The starting design was a 63-residue helical minibinder against the SatD protein from Lactobacillales. Every structure and effect described here was computed, and nothing was measured in a lab.

Target sequence: MDKSYIAIIGDLIDSKKTAHRAQLQENLIQSFYVINQKYAHIIVSKLTITLGDEFQVLIKPNEQLFQFIDDIQRLINHPIRFGIGYGNISTEINPEMSIGADGSAYWHARAAIEEVASNNYSGNLRQVFIGLGEKDTTINTILLLTDTLRSSWTRNQLDVFNGLLEEGIYQPVFNQNVLAKKLNLSASALSKRLNAGNIKIYLKAKENLINMIEEVDDVHS

Starting binder: MKEEELEELYEDYPEAKEVVERFVEKLKKSGFKEEEIEDLLELALVAASRSKEFIKEVEEFLK

Folding the sequences together gives this model.
Amino acid sequence: MDKSYIAIIGDLIDSKKTAHRAQLQENLIQSFYVINQKYAHIIVSKLTITLGDEFQVLIKPNEQLFQFIDDIQRLINHPIRFGIGYGNISTEINPEMSIGADGSAYWHARAAIEEVASNNYSGNLRQVFIGLGEKDTTINTILLLTDTLRSSWTRNQLDVFNGLLEEGIYQPVFNQNVLAKKLNLSASALSKRLNAGNIKIYLKAKENLINMIEEVDDVHS
Amino acid sequence: MKEEELEELYEDYPEAKEVVERFVEKLKKSGFKEEEIEDLLELALVAASRSKEFIKEVEEFLK
Repeated sequence: MDKSYIAIIGDLIDSKKTAHRAQLQENLIQSFYVINQKYAHIIVSKLTITLGDEFQVLIKPNEQLFQFIDDIQRLINHPIRFGIGYGNISTEINPEMSIGADGSAYWHARAAIEEVASNNYSGNLRQVFIGLGEKDTTINTILLLTDTLRSSWTRNQLDVFNGLLEEGIYQPVFNQNVLAKKLNLSASALSKRLNAGNIKIYLKAKENLINMIEEVDDVHS
Repeated sequence: MKEEELEELYEDYPEAKEVVERFVEKLKKSGFKEEEIEDLLELALVAASRSKEFIKEVEEFLK
């Protein structure tokens, strides 16, 4: 059976306009170190800067795909476009650097990030997925919905979401009392922010996407 | 289901009904269960309240 991989290409939005480019580059490198350690169990070829403000990573298909992407966004803390490519790798893989490998996973990721850059849909779209044929349209419609919701979050709502990510929570059902304590919030304040931001709906949608992607892998077996 | 919320959306954006129906059909063909479709429609309603261009953008993806 052919192995499937997911290649992810990230591109920093408007990074040439920032006054602190050297600091941004240093934060990228430090963030990569943290992410490569935290997600070592899914990473096949580590996060690597490829050209300027662009980076890429190769992972195996995994339920943490969108958690991984959102956690990258959290740690880098700069707007990022993501191209997500599902496919194969036809060359050898260097586990230490996501450079030099080739295959449809990378071709799809490149096409996907070019789509994000070309069709930003009112500035809300941040990611595109290519590689599951007719299912790509459905996947990308749901990603547009979640990107649109995410773009509307207030600072308080984003802080709650980032708190979830920091605690390793990426599902719609979790212990809110424990989270409220860790975020130094009352239970009612946390509940109000979760509801106002529709954060559980966001997480439900990501869970539905993963179920759909994992069903394709099961068909190959 | 949020039938009252869908009716308000359709009143404000008459073209949205066909787009929503097309989205639901795509979800069914992709194997989503009724509960999952209801969750995704709730997400769509929330997203529409946050974006003026939402219906047009979803229509473009569904082509």

The binder lay across a largely helical face of the target. Its F23, L40, L43 and F54 covered a hydrophobic patch formed by target I142, L145, L149, I201 and A205. Binder F32 and E36 met target N208, while F61 sat among target Y121, L125, N140, T141 and L144. Binder S30, R50 and E57 supplied hydrogen bonds around the edges.

Each variant was compared with the parent sequence, meaning the best design up to that point. Edited positions always belong to the binder.

## Variant 1: E36->N, F54->H, L62->F

Together, these edits were predicted to impair binding severely. In the parent sequence, E36 had rested against target N208 and F54 against L145, while L62 only grazed T137 and T141. The variant had no reliable pose. Putting polar histidine against a leucine may have hurt, but the effects could not be separated.

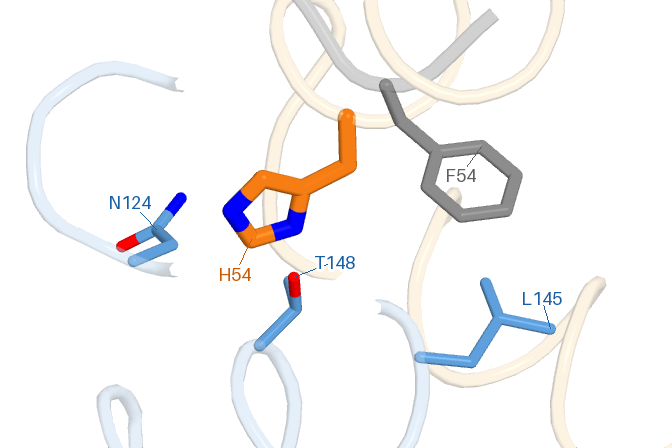
F54->H near target N124, L145 and T148, with the old side chain gray, the new one orange and target residues blue. Throughout, dashed lines are the polar contacts of just the one model drawn; the description keeps to bonds found in a majority of the models.

## Variant 2: F32->Y, L43->V, F61->Y

This combination was predicted to diminish binding sharply. F32 had lain against target I142, N208 and M212, L43 against L145, L149 and I201, and F61 in the site beside Y121. The edits added hydroxyls to two packed rings and shortened a central side chain. The model could not place the variant with confidence, and no single edit could be blamed.

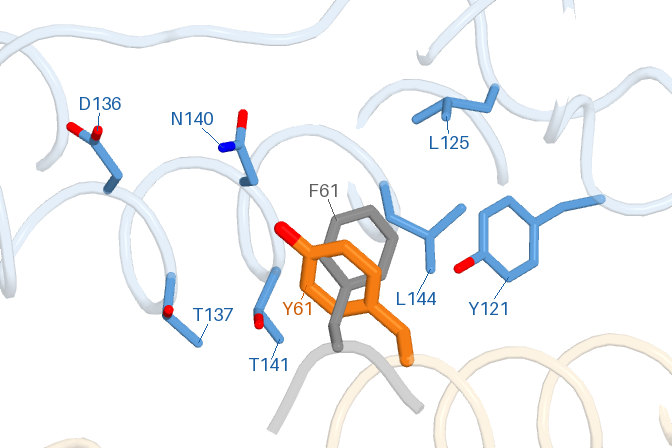
F61->Y among target Y121, L125, N140, T141 and L144.

## Variant 3: L43->F

On its own, L43->F was predicted to impair binding greatly. Leucine had fitted among target L145, L149 and I201, and with phenylalanine no dependable pose emerged. Both are hydrophobic, so the ring was probably too large or the wrong shape.

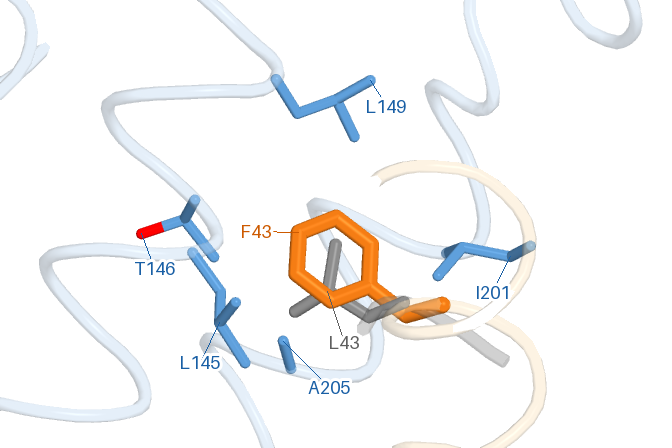
L43->F beside target L145, L149, I201 and A205.

## Variant 4: L62->S

Serine at position 62 was predicted to diminish binding. Leucine had only brushed target T137 and T141, but serine made no lasting contact, and binder E60 lost its packing on target Y121. The leucine may have helped steady this end of helix 4.

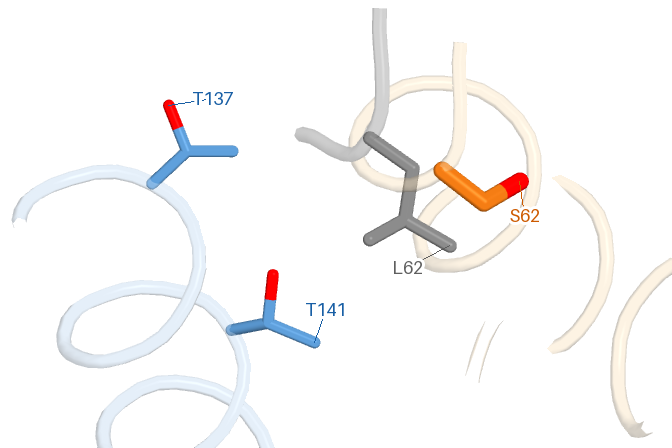
L62->S near target T137 and T141.

## Variant 5: E36->I

The E36->I edit was predicted to impair binding heavily. Glutamate had leaned on target N208, whereas the isoleucine variant lacked a trustworthy pose. A branched hydrocarbon may suit this polar neighbour poorly, although that modest contact did not explain so large an effect.

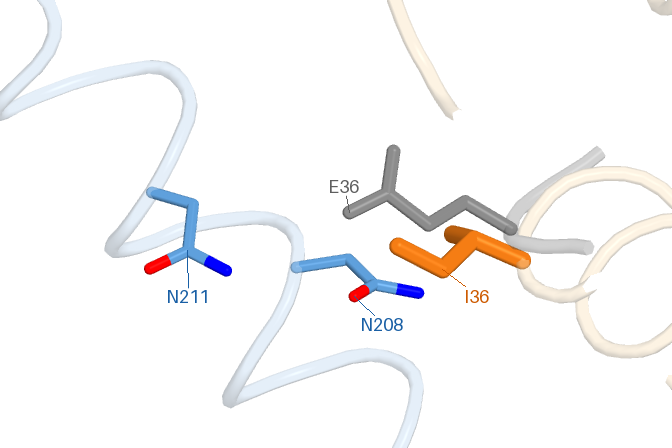
E36->I near target N208 and N211.

## Variant 6: E36->H

Histidine at the same position was also predicted to diminish binding steeply. Again, a design with glutamate against target N208 gave way to one that could not be placed reliably. Polarity alone thus seemed insufficient, and glutamate's charge or flexible reach may have mattered.

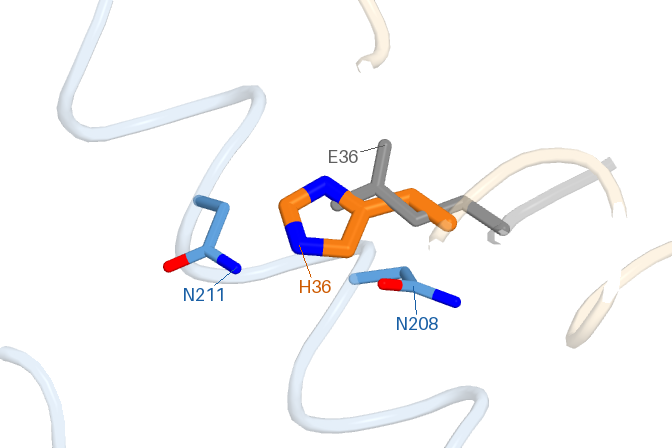
E36->H near target N208 and N211.

## Variant 7: F23->L, L43->I, V58->I

These three edits were predicted to impair binding by a wide margin. F23 had covered target T141, I142 and L145, L43 had sat in the hydrophobic patch, and V58 had skimmed T141, L144 and L145. The variant's pose was uncertain. All the replacements were hydrophobic, suggesting that shape mattered, though the responsible edit was not isolated.

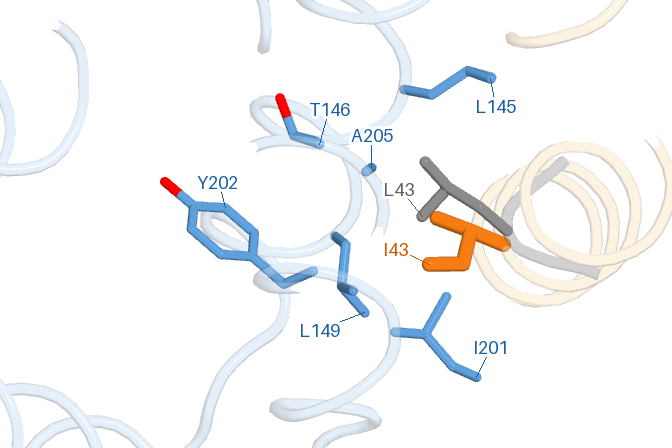
L43->I, laid onto the earlier design's pose, beside target L145, L149, I201 and A205.

## Variant 8: V46->A

V46->A was predicted to improve binding. Alanine kept valine's contact with target N198, and binder R50 gained packing against target L149. The smaller side chain may have let helix 3 settle closer, and alanine also favors helices more than valine does. This variant became the parent sequence.

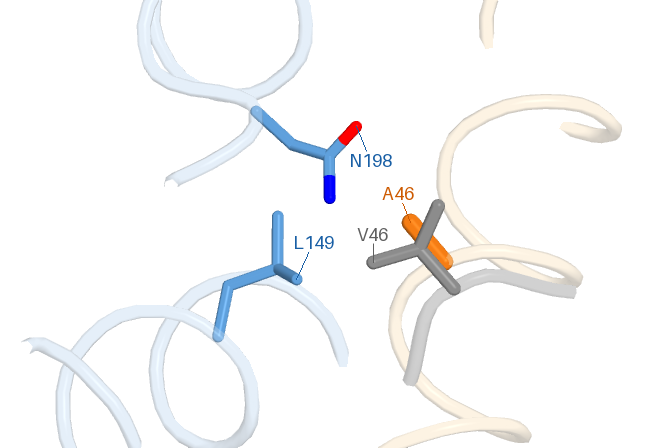
V46->A beside target L149 and N198.

## Variant 9: V58->T

Threonine at position 58 was predicted to impair binding. Like valine, it made only glancing contact with target T141, L144 and L145, but binder E60 no longer rested on target Y121. The two side chains are similar in shape, so the hydroxyl may have been unwelcome in these fairly nonpolar surroundings.

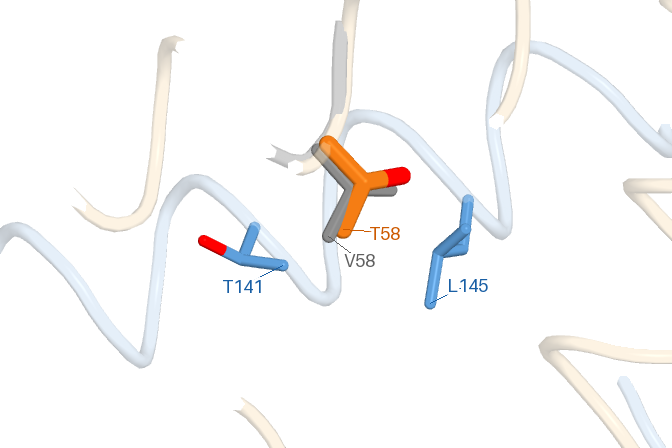
V58->T near target T141 and L145.

## Variant 10: F61->M

F61->M was predicted to boost binding substantially. Methionine touched the same target residues as phenylalanine: Y121, L125, N140, T141 and L144. Elsewhere, binder F32 gained target L209, and binder L62 now packed against T141. A flexible hydrophobic chain probably fitted this site better than a rigid ring, letting the binder seat more closely. The edit was carried forward.

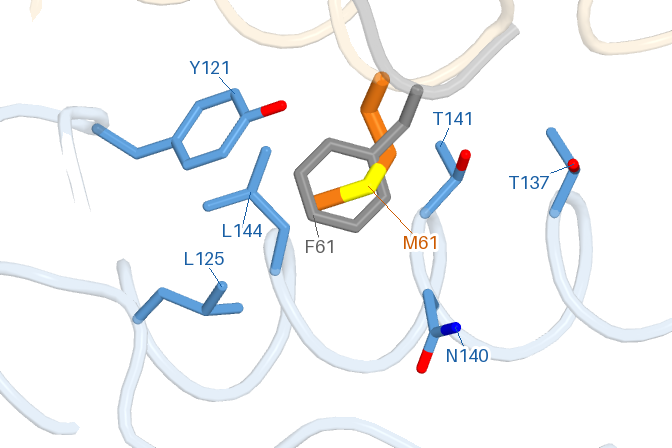
F61->M among target Y121, L125, N140, T141 and L144.

## Variant 11: F32->W

With tryptophan at position 32, the edit was predicted to diminish binding markedly. The larger ring kept phenylalanine's contacts with target I142, N208 and M212 but lost L209. Nearby, binder S30 lost both its hydrogen bond and its packing with target T138. The extra bulk may have pushed this loop outward.

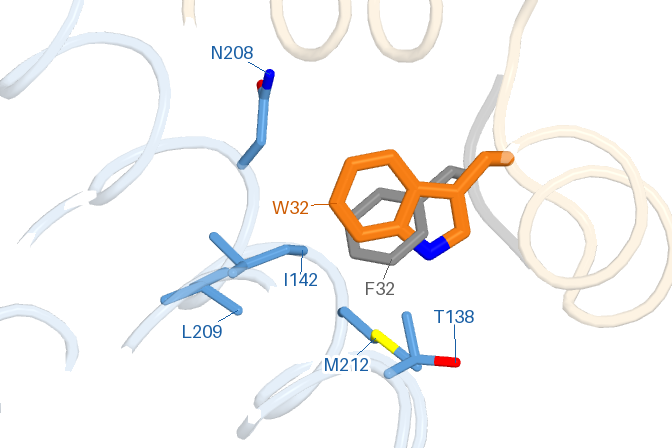
F32->W beside target T138, I142, N208, L209 and M212.

## Variant 12: A46->V

Restoring valine was predicted to impair binding. In the parent sequence, alanine had reached both target L149 and N198, whereas valine met only N198. Binder S30 lost packing on target T138, F32 lost L209, and D39 lost a hydrogen bond to N208. These distant losses supported the idea that a small residue here let the whole binder sit closer.

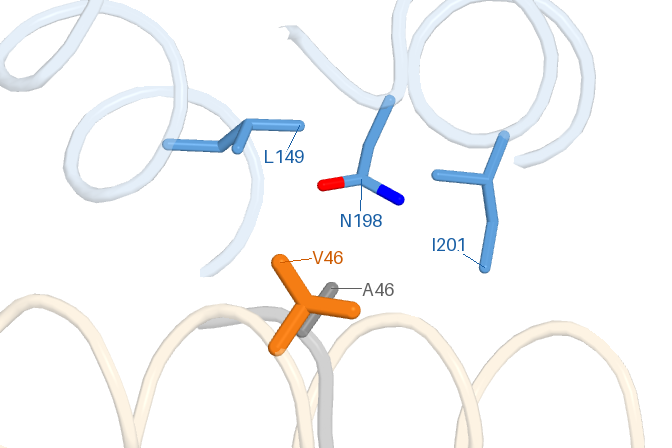
A46->V beside target L149, N198 and I201.

## Variant 13: A44->L, S51->N, E57->N

As a group, these edits were predicted to improve binding. L44, like alanine by this stage, scarcely met target L145. Where S51 had made no consistent contact, N51 hydrogen-bonded to target N124 and rested on T148. N57 stayed against target Y121 but gave up glutamate's hydrogen bonds to S122.

Elsewhere, binder R50 gained target G197 and E60 formed a hydrogen bond to N119, while F54 left L145. The new polar contacts may have outweighed the losses, but no edit could be credited alone. All three entered the parent sequence.

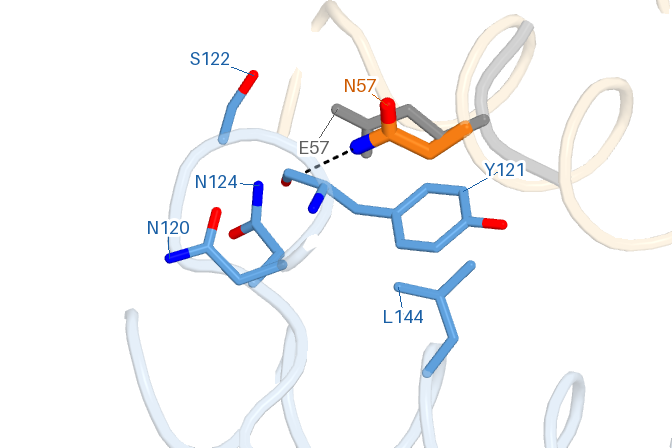
E57->N near target Y121, S122 and N124.

## Variant 14: E60->H

E60->H was predicted to leave binding about the same. Both side chains lay against target Y121, and histidine exchanged glutamate's hydrogen bond to N119 for one to Y121. The trade appeared even, and E60 was retained.

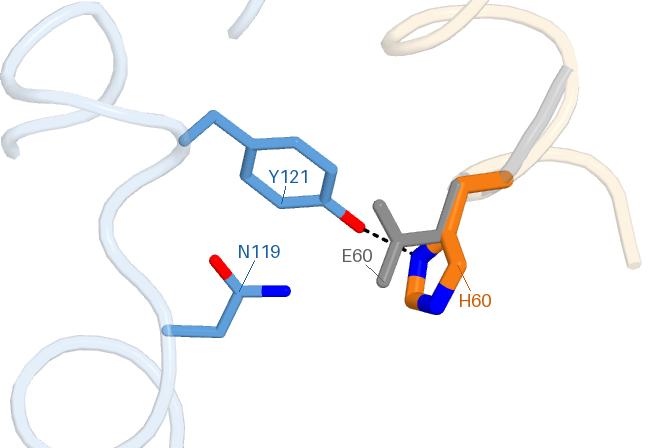
E60->H beside target N119 and Y121.

## Variant 15: S30->A

Alanine at position 30 was predicted to have little effect on binding. It lost serine's hydrogen bond to target T138 but kept the packing there and the backbone hydrogen bond to K135. Binder L27 also gained contact with target I142. The hydroxyl seemed dispensable, though the parent sequence kept S30.

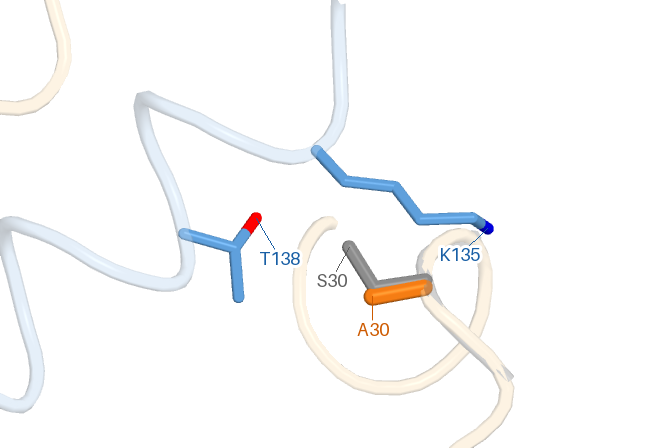
S30->A beside target K135 and T138.

## Variant 16: L43->Q

L43->Q was predicted to diminish binding drastically. Glutamine still reached target L145, L149 and I201 but lost leucine's contacts with T146 and A205. Binder S30 lost its backbone bond to target K135 and its packing on T138, and D39 lost its bond to N208. New contacts from binder F54 to target L144, L145 and T148 did not compensate. Burying an amide was probably costly in a pocket that, given the phenylalanine result, seemed selective for both shape and hydrophobicity.

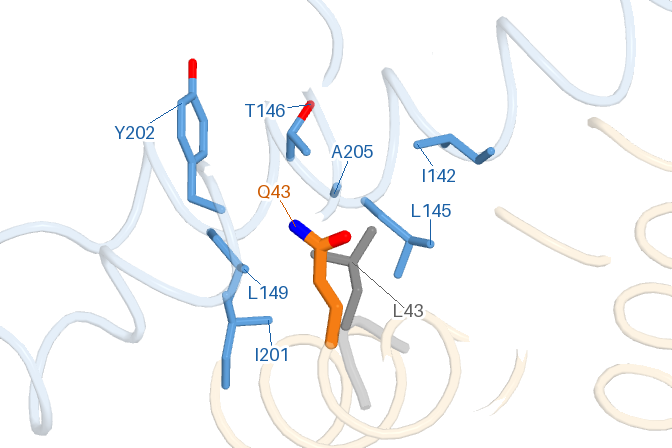
L43->Q among target L145, T146, L149, I201 and A205.

## Variant 17: D39->W

Tryptophan at position 39 was predicted to impair binding strongly. Aspartate had lain against target K204 and hydrogen-bonded to N208. Tryptophan kept K204 and added I201, but lost the hydrogen bond and the negative charge beside the lysine. Binder L44 and F54 gained packing around target L145 while S30 lost contacts with K135 and T138, suggesting that the bulky ring had tilted the binder.

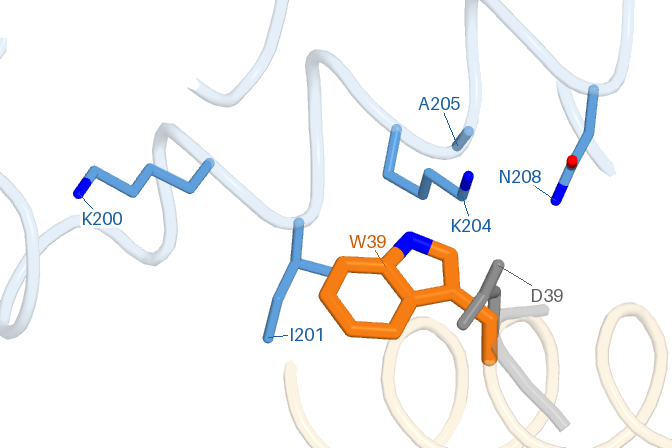
D39->W beside target I201, K204 and N208.

## Variant 18: L44->K

L44->K was predicted to diminish binding considerably. Neither side chain did more than graze target L145, so direct contact did not explain the result. Binder F23 lost target I142, R50 lost G197, and N51 lost its hydrogen bond to N124. Since alanine and leucine had both been tolerated, a charge here may have disturbed the packing of the binder's own helices.

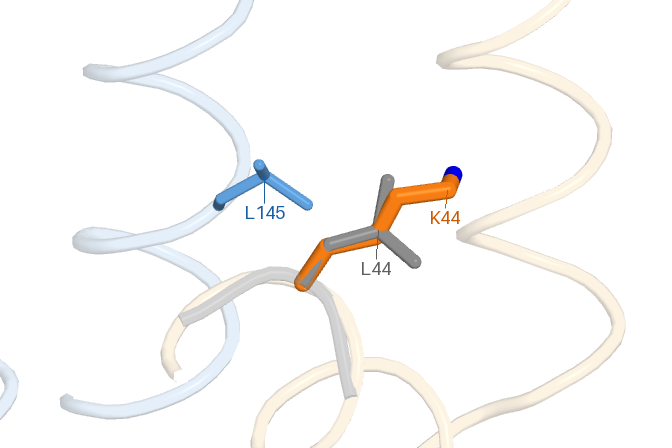
L44->K near target L145.

## What this target wants from a binder

The best design was variant 13, which carried A44->L, V46->A, S51->N, E57->N and F61->M. Its modelled interface was confident, and it was predicted to improve binding greatly over the start.

Final binder: MKEEELEELYEDYPEAKEVVERFVEKLKKSGFKEEEIEDLLELLLAAASRNKEFIKNVEEMLK

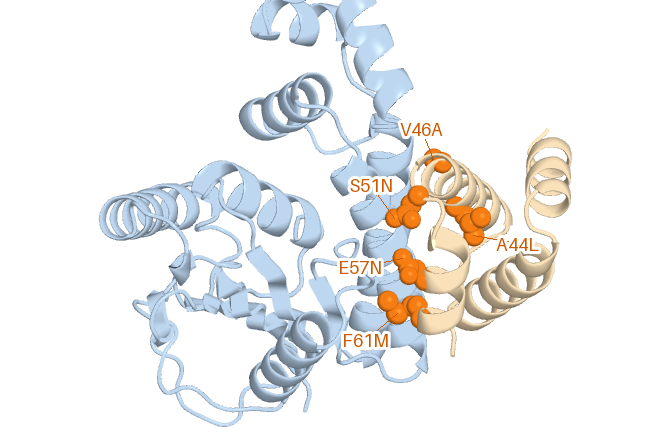
The whole final complex, with the target pale blue, the binder pale orange and side chains that differ from the start as orange spheres.

The predictions favored closely fitted hydrophobic side chains at the centre. Binder L43, flanked by F23 and L40, covered the patch around target I142, L145 and L149, with leucine preferred at 43. Position 32 favored phenylalanine over tryptophan, position 46 a small alanine, and position 61 a flexible methionine. Nonpolar residues were also preferred at 44, 58 and 62, despite their light contact with the target.

At the rim, the predictions favored keeping acidic E36 and D39 near target N208. Binder R50 and N51 hydrogen-bonded to target S152 and N124, although neither was tested alone. Positions 30 and 60 each tolerated a replacement. The changes to avoid were extra bulk at 32, 39, 43 or 46, polar or charged groups at 43, 44, 58 or 62, and loss of the glutamate at 36.